Client: The target is human Cadherin-6: SKLAYILQIREDAQINTTIGSVTAQDPDAARNPVKYSVDRHTDMDRIFNIDSGNGSIFTSKLLDRETLLWHNITVIATEINNPKQSSRVPLYIKVLDVNDNAP

The starting nanobody, numbered sequentially along its chain, is: QVQLVESGGGLVQAGGSLRLSCAASGRTSDILLMAWFRQAPGKEREFVAAVVWPGFPEYADSVKGRFTISRDNAKNTVFLQMNSLKPEDTAVYYCAATDESVVVTDFGEPYYWGQGTQVTVSS

Structure prediction before any mutation:
């Protein structure tokens, strides 16, 4: 079935902080190699990026929780051998207050 | 700990409507999403709908266009409006919530669960 992700990251995260990993493939389906990207229209400020090969999500800019508590971005997975075949995976990222979850 | 209480289930004829509600209590300030799953006899529990705080909905393809999930932020309550019901919608409907990162549609994730409410759709 359908995949969607919720991830969390602290507001004080440095640039290039990994926040999680996504996969566009249903575990019950046959695997076809995919390349991951972020739909830039859902992240116009380019705050997040994804490793095209393994689906690791990471920050590209410093976070500002007072500007936006939740980011709703879309990851696109495109079949390497069939680039007209793609799927869209919603990714909901909550920015955590440092005081809420400080170590 | 989060406690979830469902209500609104019952018997309805095909084509009819029901509205389910789920109230969350306890440690609710950290809830990231609330969701509905369902389980028909002999089948695995399956995702129905979720609302991510502050209000982003997700739906299973099988219910899209017929069911609407909504949230009352003031009371930590979610609702599932079920229209155009079919006999295959017959199931126990479970409210779920989590304060952790999850794959939203996967019932194996660390959700808190309600006790479930029976929905029966007669033909």
């Amino acid at each position: 079935s359908k995949l969607a992700y919720i991830l969390q990251i602290r507001e004080d995260a440095q640039i290039n902080t990994t926040i999680g990993s996504v996969t566009a493939q249903d575990p019950d389906a046959a695997r076809n190699p995919v390349k991951y990207s972020v739909d830039r229209h859902t992240d116009m400020d380019r705050i997040f990026n994804i490793d095209s090969g393994n689906g690791s999500i990471f920050t590209s800019k410093l976070l500002d929780r007072e500007t936006l508590l939740w980011h709703n971005i879309t990851v696109i997975a495109t079949e390497i051998n069939n680039p007209k075949q793609s799927s869209r995976v919603p990714l909901y990222i909550k920015v955590l207050d440092v005081n809420d979850n400080a170590p | 700990q989060v406690q979830l209480v469902e209500s609104g289930g019952g018997l309805v004829q095909a084509g009819g409507s029901l509205r389910l509600s789920c109230a969350a209590s306890g440690r609710t300030s950290d809830i990231l999403l609330m969701a509905w799953f369902r389980q028909a006899p002999g089948k695995e529990r399956e995702f129905v709908a979720a609302v991510v705080w502050p209000g982003f909905p997700e739906y299973a393809d099988s219910v899209k266009g017929r069911f609407t999930i909504s949230r009352d932020n003031a009371k930590n309550t979610v609702f599932l409006q079920m229209n155009s019901l079919k006999p295959e919608d017959t199931a126990v409907y479970y409210c779920a919530a989590t304060d952790e990162s999850v794959v939203v549609t996967d019932f194996g994730e660390p959700y808190y669960w309600g006790q479930g409410t029976q929905v029966t759709v007669s033909s």

Consultant: All the structures and binding outcomes here are computed predictions, not measurements.

Client: The binder's Leu33 in CDR1 rests against the target's Ile6, and its Val102 in CDR3 hydrogen-bonds to Ile6, backbone to backbone. Would I regret ordering leucine 33 to proline with valine 102 to threonine?

Consultant: Probably; predicted binding gets far worse, and no reliable binding pose emerges. Proline may distort CDR1, or threonine may be too polar beside Ile6, but the effects can't be separated.

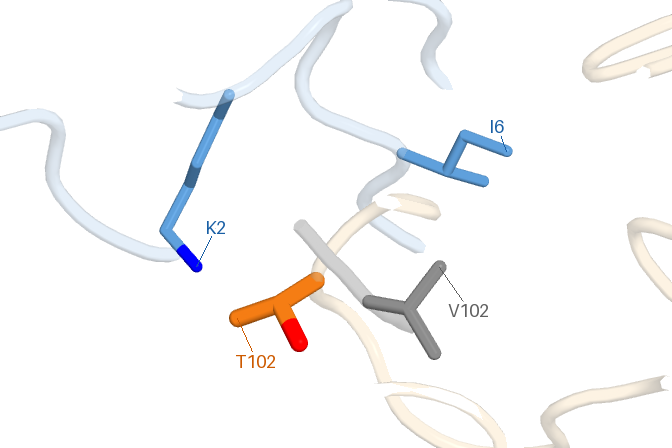
Valine 102 to threonine with the target's Lys2 and Ile6; close-ups show the old side chain in gray, the new in orange and target residues in blue. In every panel, a dashed line is a polar contact in that particular model; a bond that most other predictions lack is treated as absent in the text.

Client: The binder's Trp53 in CDR2 lies against the target's Leu69 and Trp70, with a backbone hydrogen bond to Trp70. Would tryptophan 53 to glycine hurt its grip?

Consultant: No, it is predicted to improve it, and this becomes the running best. Gly53 only grazes Trp70, so the contacts don't explain the gain. Perhaps glycine lets the loop settle more comfortably.

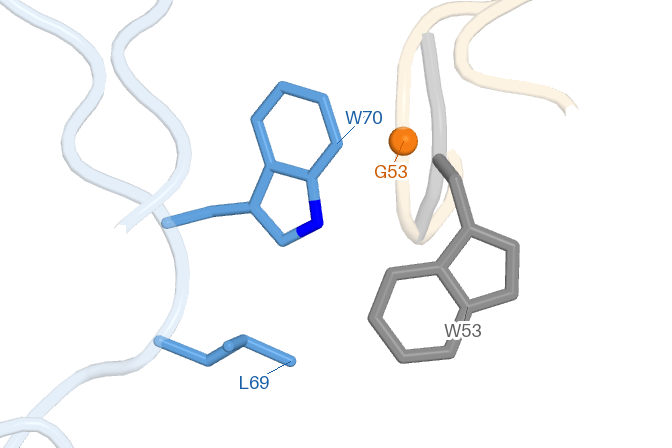
Tryptophan 53 to glycine, with the target's Leu69 and Trp70.

Client: In CDR3, Val103 touches the target's Tyr5, and Thr105 touches the target's Lys2 and hydrogen-bonds to its backbone. Would valine 103 to tyrosine with threonine 105 to glutamate make a stronger or weaker candidate?

Consultant: Weaker, the predictions suggest. Tyr103 finds no lasting contact, and Glu105 only brushes the target's Ala4 and Tyr5. The binder shifts, bringing its Phe47 against the target's Leu3, but CDR3 loses its hydrogen bonds to the target's Ala4, Ile6 and Gln8. Disrupting that pairing with the target's strand is the likely cost.

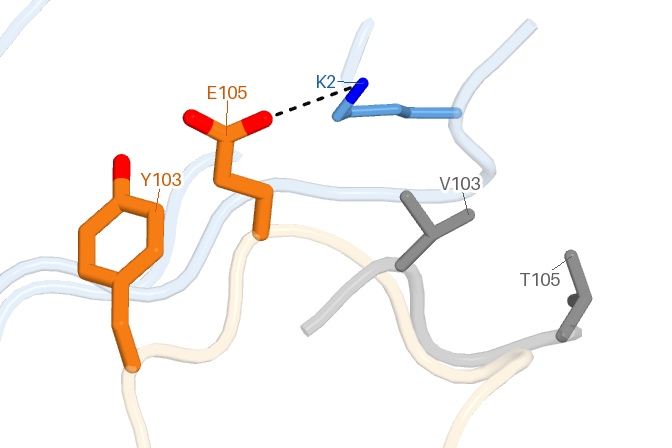
Valine 103 to tyrosine and threonine 105 to glutamate, with the target's Lys2 and the old binder laid onto the new pose.

Client: In CDR2, Val52 sits against the target's Ile6, Trp70 and Tyr92. The binder's Glu58 touches the target's Pro90 and hydrogen-bonds to Tyr92. With valine 52 to isoleucine and glutamate 58 to aspartate, would binding suffer?

Consultant: Yes, predicted binding suffers. Ile52 keeps Ile6 and Tyr92 but loses Trp70. Asp58 trades its contacts for a salt bridge with the target's Lys2, and may be too short to reach Tyr92.

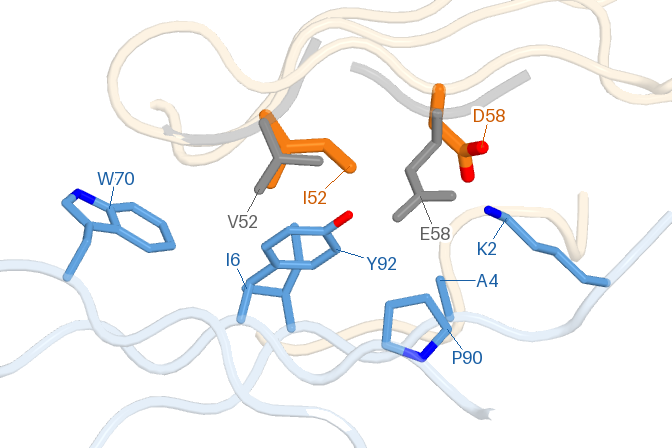
Valine 52 to isoleucine and glutamate 58 to aspartate, with the target's Lys2, Ala4, Ile6, Trp70, Pro90 and Tyr92.

Client: The binder's Ser101 in CDR3 hydrogen-bonds to the target's Gln8. Is valine 52 to isoleucine with serine 101 to proline something I'd regret?

Consultant: No, predicted binding improves, and both join Gly53 in the running best. Ile52 keeps the target's Ile6, Trp70 and Tyr92, while Pro101 leans on Gln8 and may stiffen CDR3. Neither earns sole credit, though aspartate now looks the likelier culprit in the previous variant.

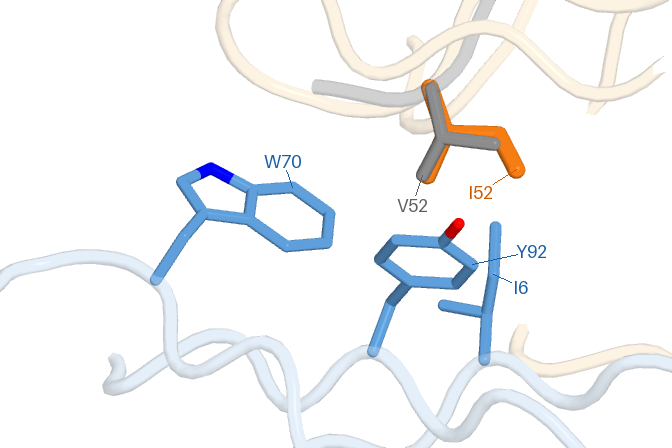
Valine 52 to isoleucine, with the target's Ile6, Trp70 and Tyr92.

Client: Phe56 in CDR2 contacts the target's Asn72 and Tyr92. Would phenylalanine 56 to histidine hurt the grip?

Consultant: Yes, it should weaken binding greatly. His56 keeps Tyr92 but loses Asn72. A smaller, more polar ring probably covers this surface poorly.

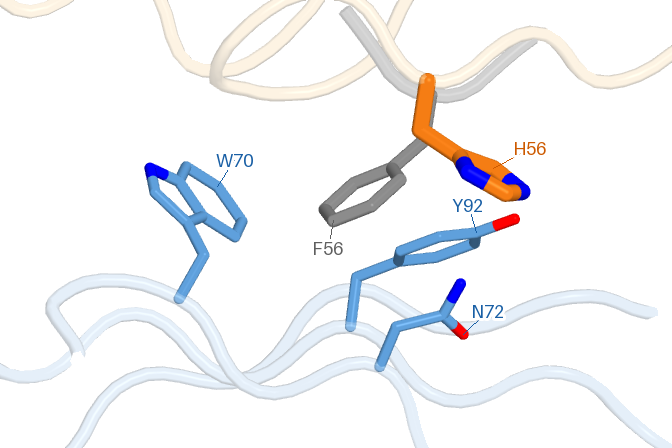
Phenylalanine 56 to histidine, with the target's Trp70, Asn72 and Tyr92.

Client: Back to the binder's Val103, against the target's Tyr5. Is valine 103 to methionine stronger or weaker?

Consultant: Neither; it is predicted to be about equivalent, so valine stays. Met103 keeps Tyr5 and also reaches the target's Leu3, perhaps offset by the cost of ordering a flexible side chain.

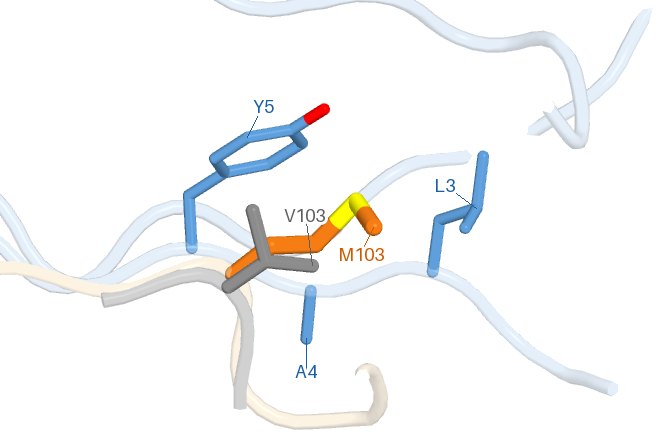
Valine 103 to methionine, with the target's Leu3, Ala4 and Tyr5.

Client: Leu32 in CDR1 nestles against the target's Ile6, Gln8, Trp70 and Lys94. With leucine 32 to glutamine, would binding suffer?

Consultant: Yes, it is expected to. Gln32 hydrogen-bonds to Gln8 and still meets Trp70 and Lys94, but loses Ile6. The polar bond apparently doesn't repay the lost hydrophobic contact.

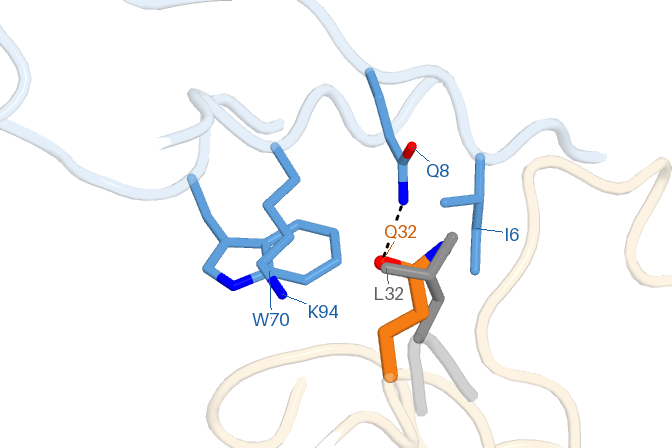
Leucine 32 to glutamine, with the target's Ile6, Gln8, Trp70 and Lys94.

Client: Take that same leucine and the binder's Gly53, which grazes the target's Trp70. Would I regret leucine 32 to isoleucine with glycine 53 to isoleucine?

Consultant: Probably; predicted binding is far worse. Ile32 keeps the target's Ile6 and Trp70 but loses Gln8 and Lys94, while Ile53 restores the backbone hydrogen bond to Trp70. Branching near the backbone could fit badly at either position.

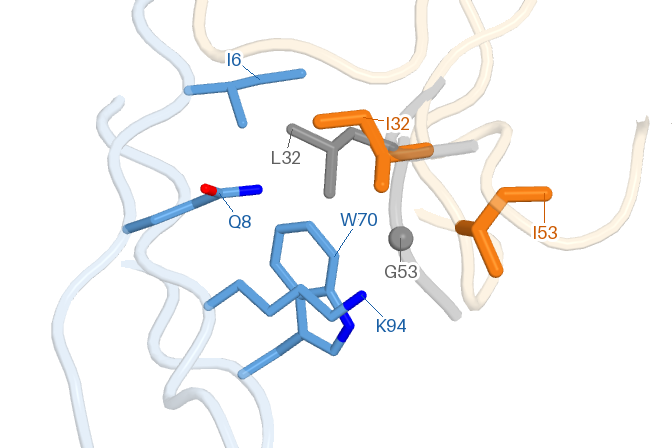
Leucine 32 to isoleucine and glycine 53 to isoleucine, with the target's Ile6, Gln8, Trp70 and Lys94.

Client: The binder's Thr105 holds the target's Lys2 through contact and a bond to its backbone. Would threonine 105 to serine hurt the grip?

Consultant: No, predicted binding holds about steady, and threonine stays. Ser105 bonds to the backbone of the target's Leu3 instead. The binder's Phe47, Glu58 and Val103 gain the target's Leu3, Ala4 and Lys2 respectively, and Glu58 leaves the target's Pro90. The binder's Lys64 is no longer near the like-charged Lys2. These changes seem to cancel.

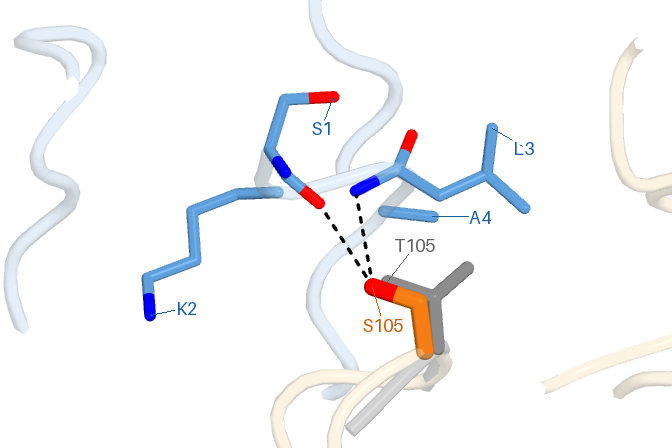
Threonine 105 to serine, with the target's Ser1, Lys2, Leu3 and Ala4.

Client: The binder's Leu32 and its CDR2 residue Pro54 both touch the target's Trp70. Is leucine 32 to phenylalanine with proline 54 to asparagine stronger or weaker?

Consultant: Much weaker, by prediction. Phe32 keeps the target's Ile6, Trp70 and Lys94 but loses Gln8, and Asn54 has no stable contact. The ring may be too bulky, or the loop may miss its proline.

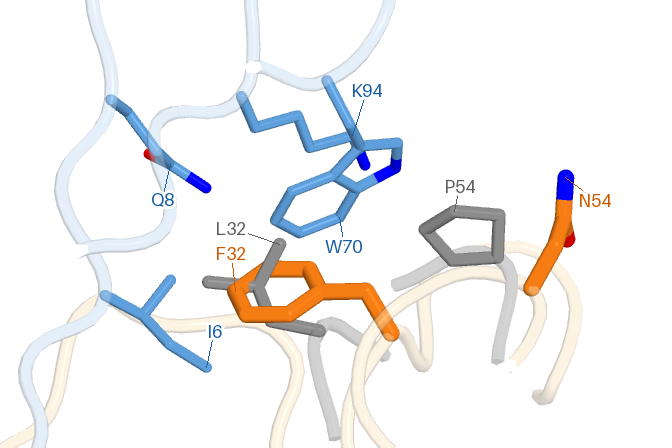
Leucine 32 to phenylalanine and proline 54 to asparagine, with the target's Ile6, Gln8, Trp70 and Lys94.

Client: Return to the binder's Phe56, on the target's Asn72 and Tyr92. With phenylalanine 56 to leucine, would binding suffer?

Consultant: Yes, modelled binding drops. Like histidine, Leu56 retains only Tyr92. That suggests hydrophobicity alone is not enough, and the broad phenyl ring matters.

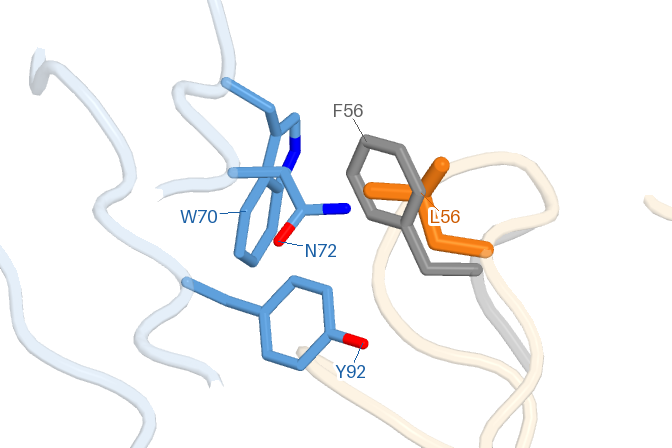
Phenylalanine 56 to leucine, with the target's Trp70, Asn72 and Tyr92.

Client: Val104 in CDR3 lies along the target's Ala4, Tyr5 and Ile6, pairing backbones with Ala4. Would I regret valine 104 to isoleucine with proline 54 to serine, at the Trp70 contact?

Consultant: Not really; predicted binding is about unchanged, and neither is kept. Ser54 lets go of the target's Trp70, while Ile104 keeps valine's contacts and adds the target's Tyr92. The binder's Phe56 swaps the target's Asn72 for Trp70. Gains may balance losses.

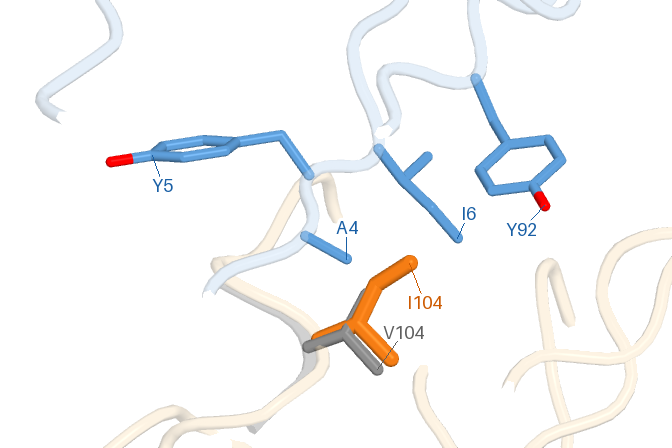
Valine 104 to isoleucine, with the target's Ala4, Tyr5, Ile6 and Tyr92.

Client: The binder's Glu58 meets the target's Pro90 and Tyr92, and its Thr105 meets the target's Lys2. Would glutamate 58 to phenylalanine with threonine 105 to serine hurt the grip?

Consultant: Yes, it is predicted to weaken it. Phe58 touches only the target's Ala4, Ser105 just skims the target's Leu3, and the binder's Lys64 again parts from Lys2. Serine alone made little difference, so losing glutamate's hydrogen bond to Tyr92 is the likelier cause.

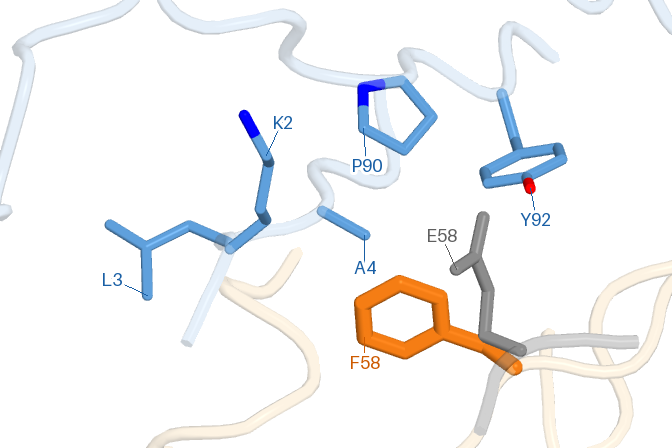
Glutamate 58 to phenylalanine, with the target's Lys2, Leu3, Ala4, Pro90 and Tyr92.

Client: For the binder's Pro54, against the target's Trp70, is proline 54 to histidine stronger or weaker?

Consultant: Weaker, according to the prediction. His54 makes only glancing contact with the target's Leu69 and Trp70. Proline's compact ring probably sits better on the tryptophan.

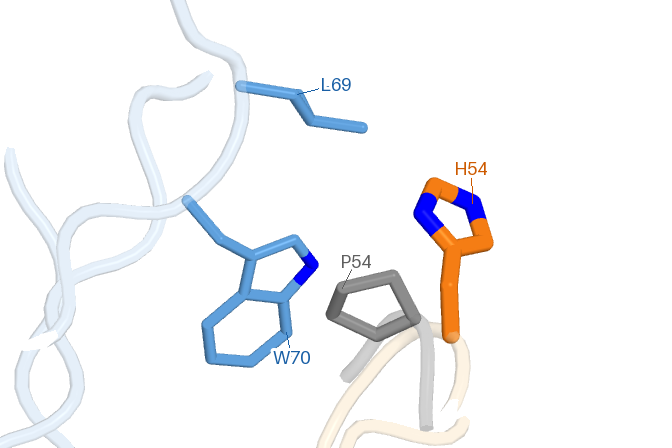
Proline 54 to histidine, with the target's Leu69 and Trp70.

Client: Pro57 in CDR2 brushes the target's Tyr92, and the binder's Thr105 holds the target's Lys2. With proline 57 to threonine and threonine 105 to tyrosine, would binding suffer?

Consultant: No, predicted binding improves greatly, and both enter the running best. Thr57 still only brushes Tyr92. Tyr105 hydrogen-bonds to Lys2 and spreads across the target's Lys2, Leu3 and Ala4. The binder's Tyr59 gains a backbone hydrogen bond to Lys2, its Phe56 gains the target's Trp70, and its Glu58 exchanges the target's Pro90 for Ala4. Tyrosine's wider coverage is a plausible reason, but removing the proline could also help CDR2 adjust.

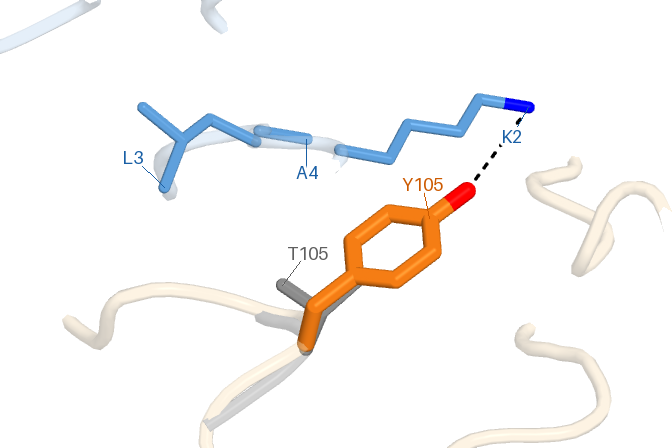
Threonine 105 to tyrosine, with the target's Lys2, Leu3 and Ala4.

Client: The binder's Pro54 touches the target's Trp70, and its Val102 both rests on the target's Ile6 and pairs with its backbone. Would I regret proline 54 to glutamate with valine 102 to glycine?

Consultant: Probably; predicted binding is far worse. Glu54 meets the target's Leu69 instead of Trp70, and Gly102 keeps only the backbone bond. The binder's Glu58 loses the target's Ala4, and its Tyr59 loses the bond to the target's Lys2. Both substitutions remove hydrophobic contact, and glycine may loosen the paired strand.

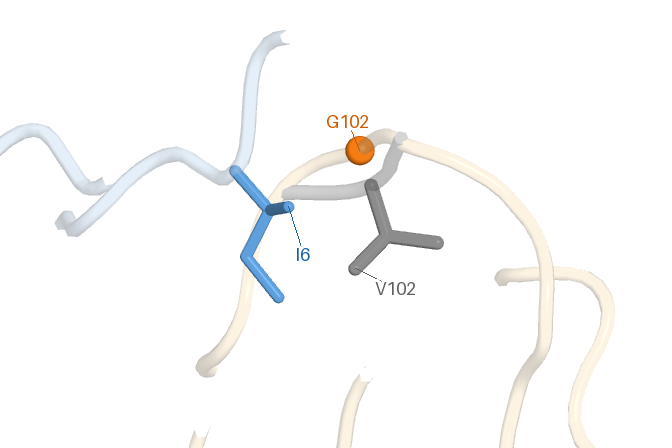
Valine 102 to glycine, with the target's Ile6.

Client: Which design is best overall?

Consultant: The one carrying Ile52, Gly53, Thr57, Pro101 and Tyr105. Its modelled interface is confident, and its predicted binding is far better than the start's: QVQLVESGGGLVQAGGSLRLSCAASGRTSDILLMAWFRQAPGKEREFVAAVIGPGFTEYADSVKGRFTISRDNAKNTVFLQMNSLKPEDTAVYYCAATDEPVVVYDFGEPYYWGQGTQVTVSS

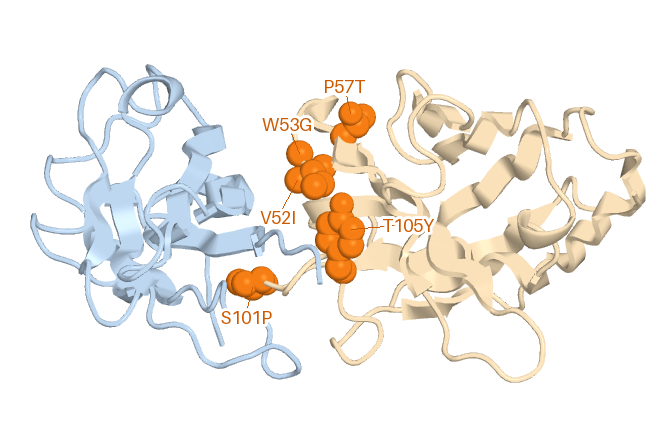
The whole final complex, with the target in pale blue, the binder in pale orange and side chains that differ from the start as orange spheres.

Client: What does this target want from a binder?

Consultant: The predictions favor a CDR3 that pairs with the target's strand, binder positions 102 and 104 bonding to the backbones of the target's Ile6 and Ala4. Valine suits both, and methionine can replace valine at 103. The best design flanks this stretch with Pro101 on the target's Gln8 and Tyr105 over the target's Lys2 to Ala4, though each arrived with another substitution.

They also favor hydrophobic cover for the target's Ile6, Trp70 and Tyr92, supplied by the binder's Leu32, Ile52, Pro54 and Phe56. Binder position 53 does best as glycine, and 58 as glutamate, long and polar enough to hydrogen-bond to Tyr92.

They argue against glutamine at binder position 32, histidine at 54, smaller side chains at 56, and combinations that disturb the strand pairing. An added hydrogen bond or salt bridge does not by itself promise better predicted binding.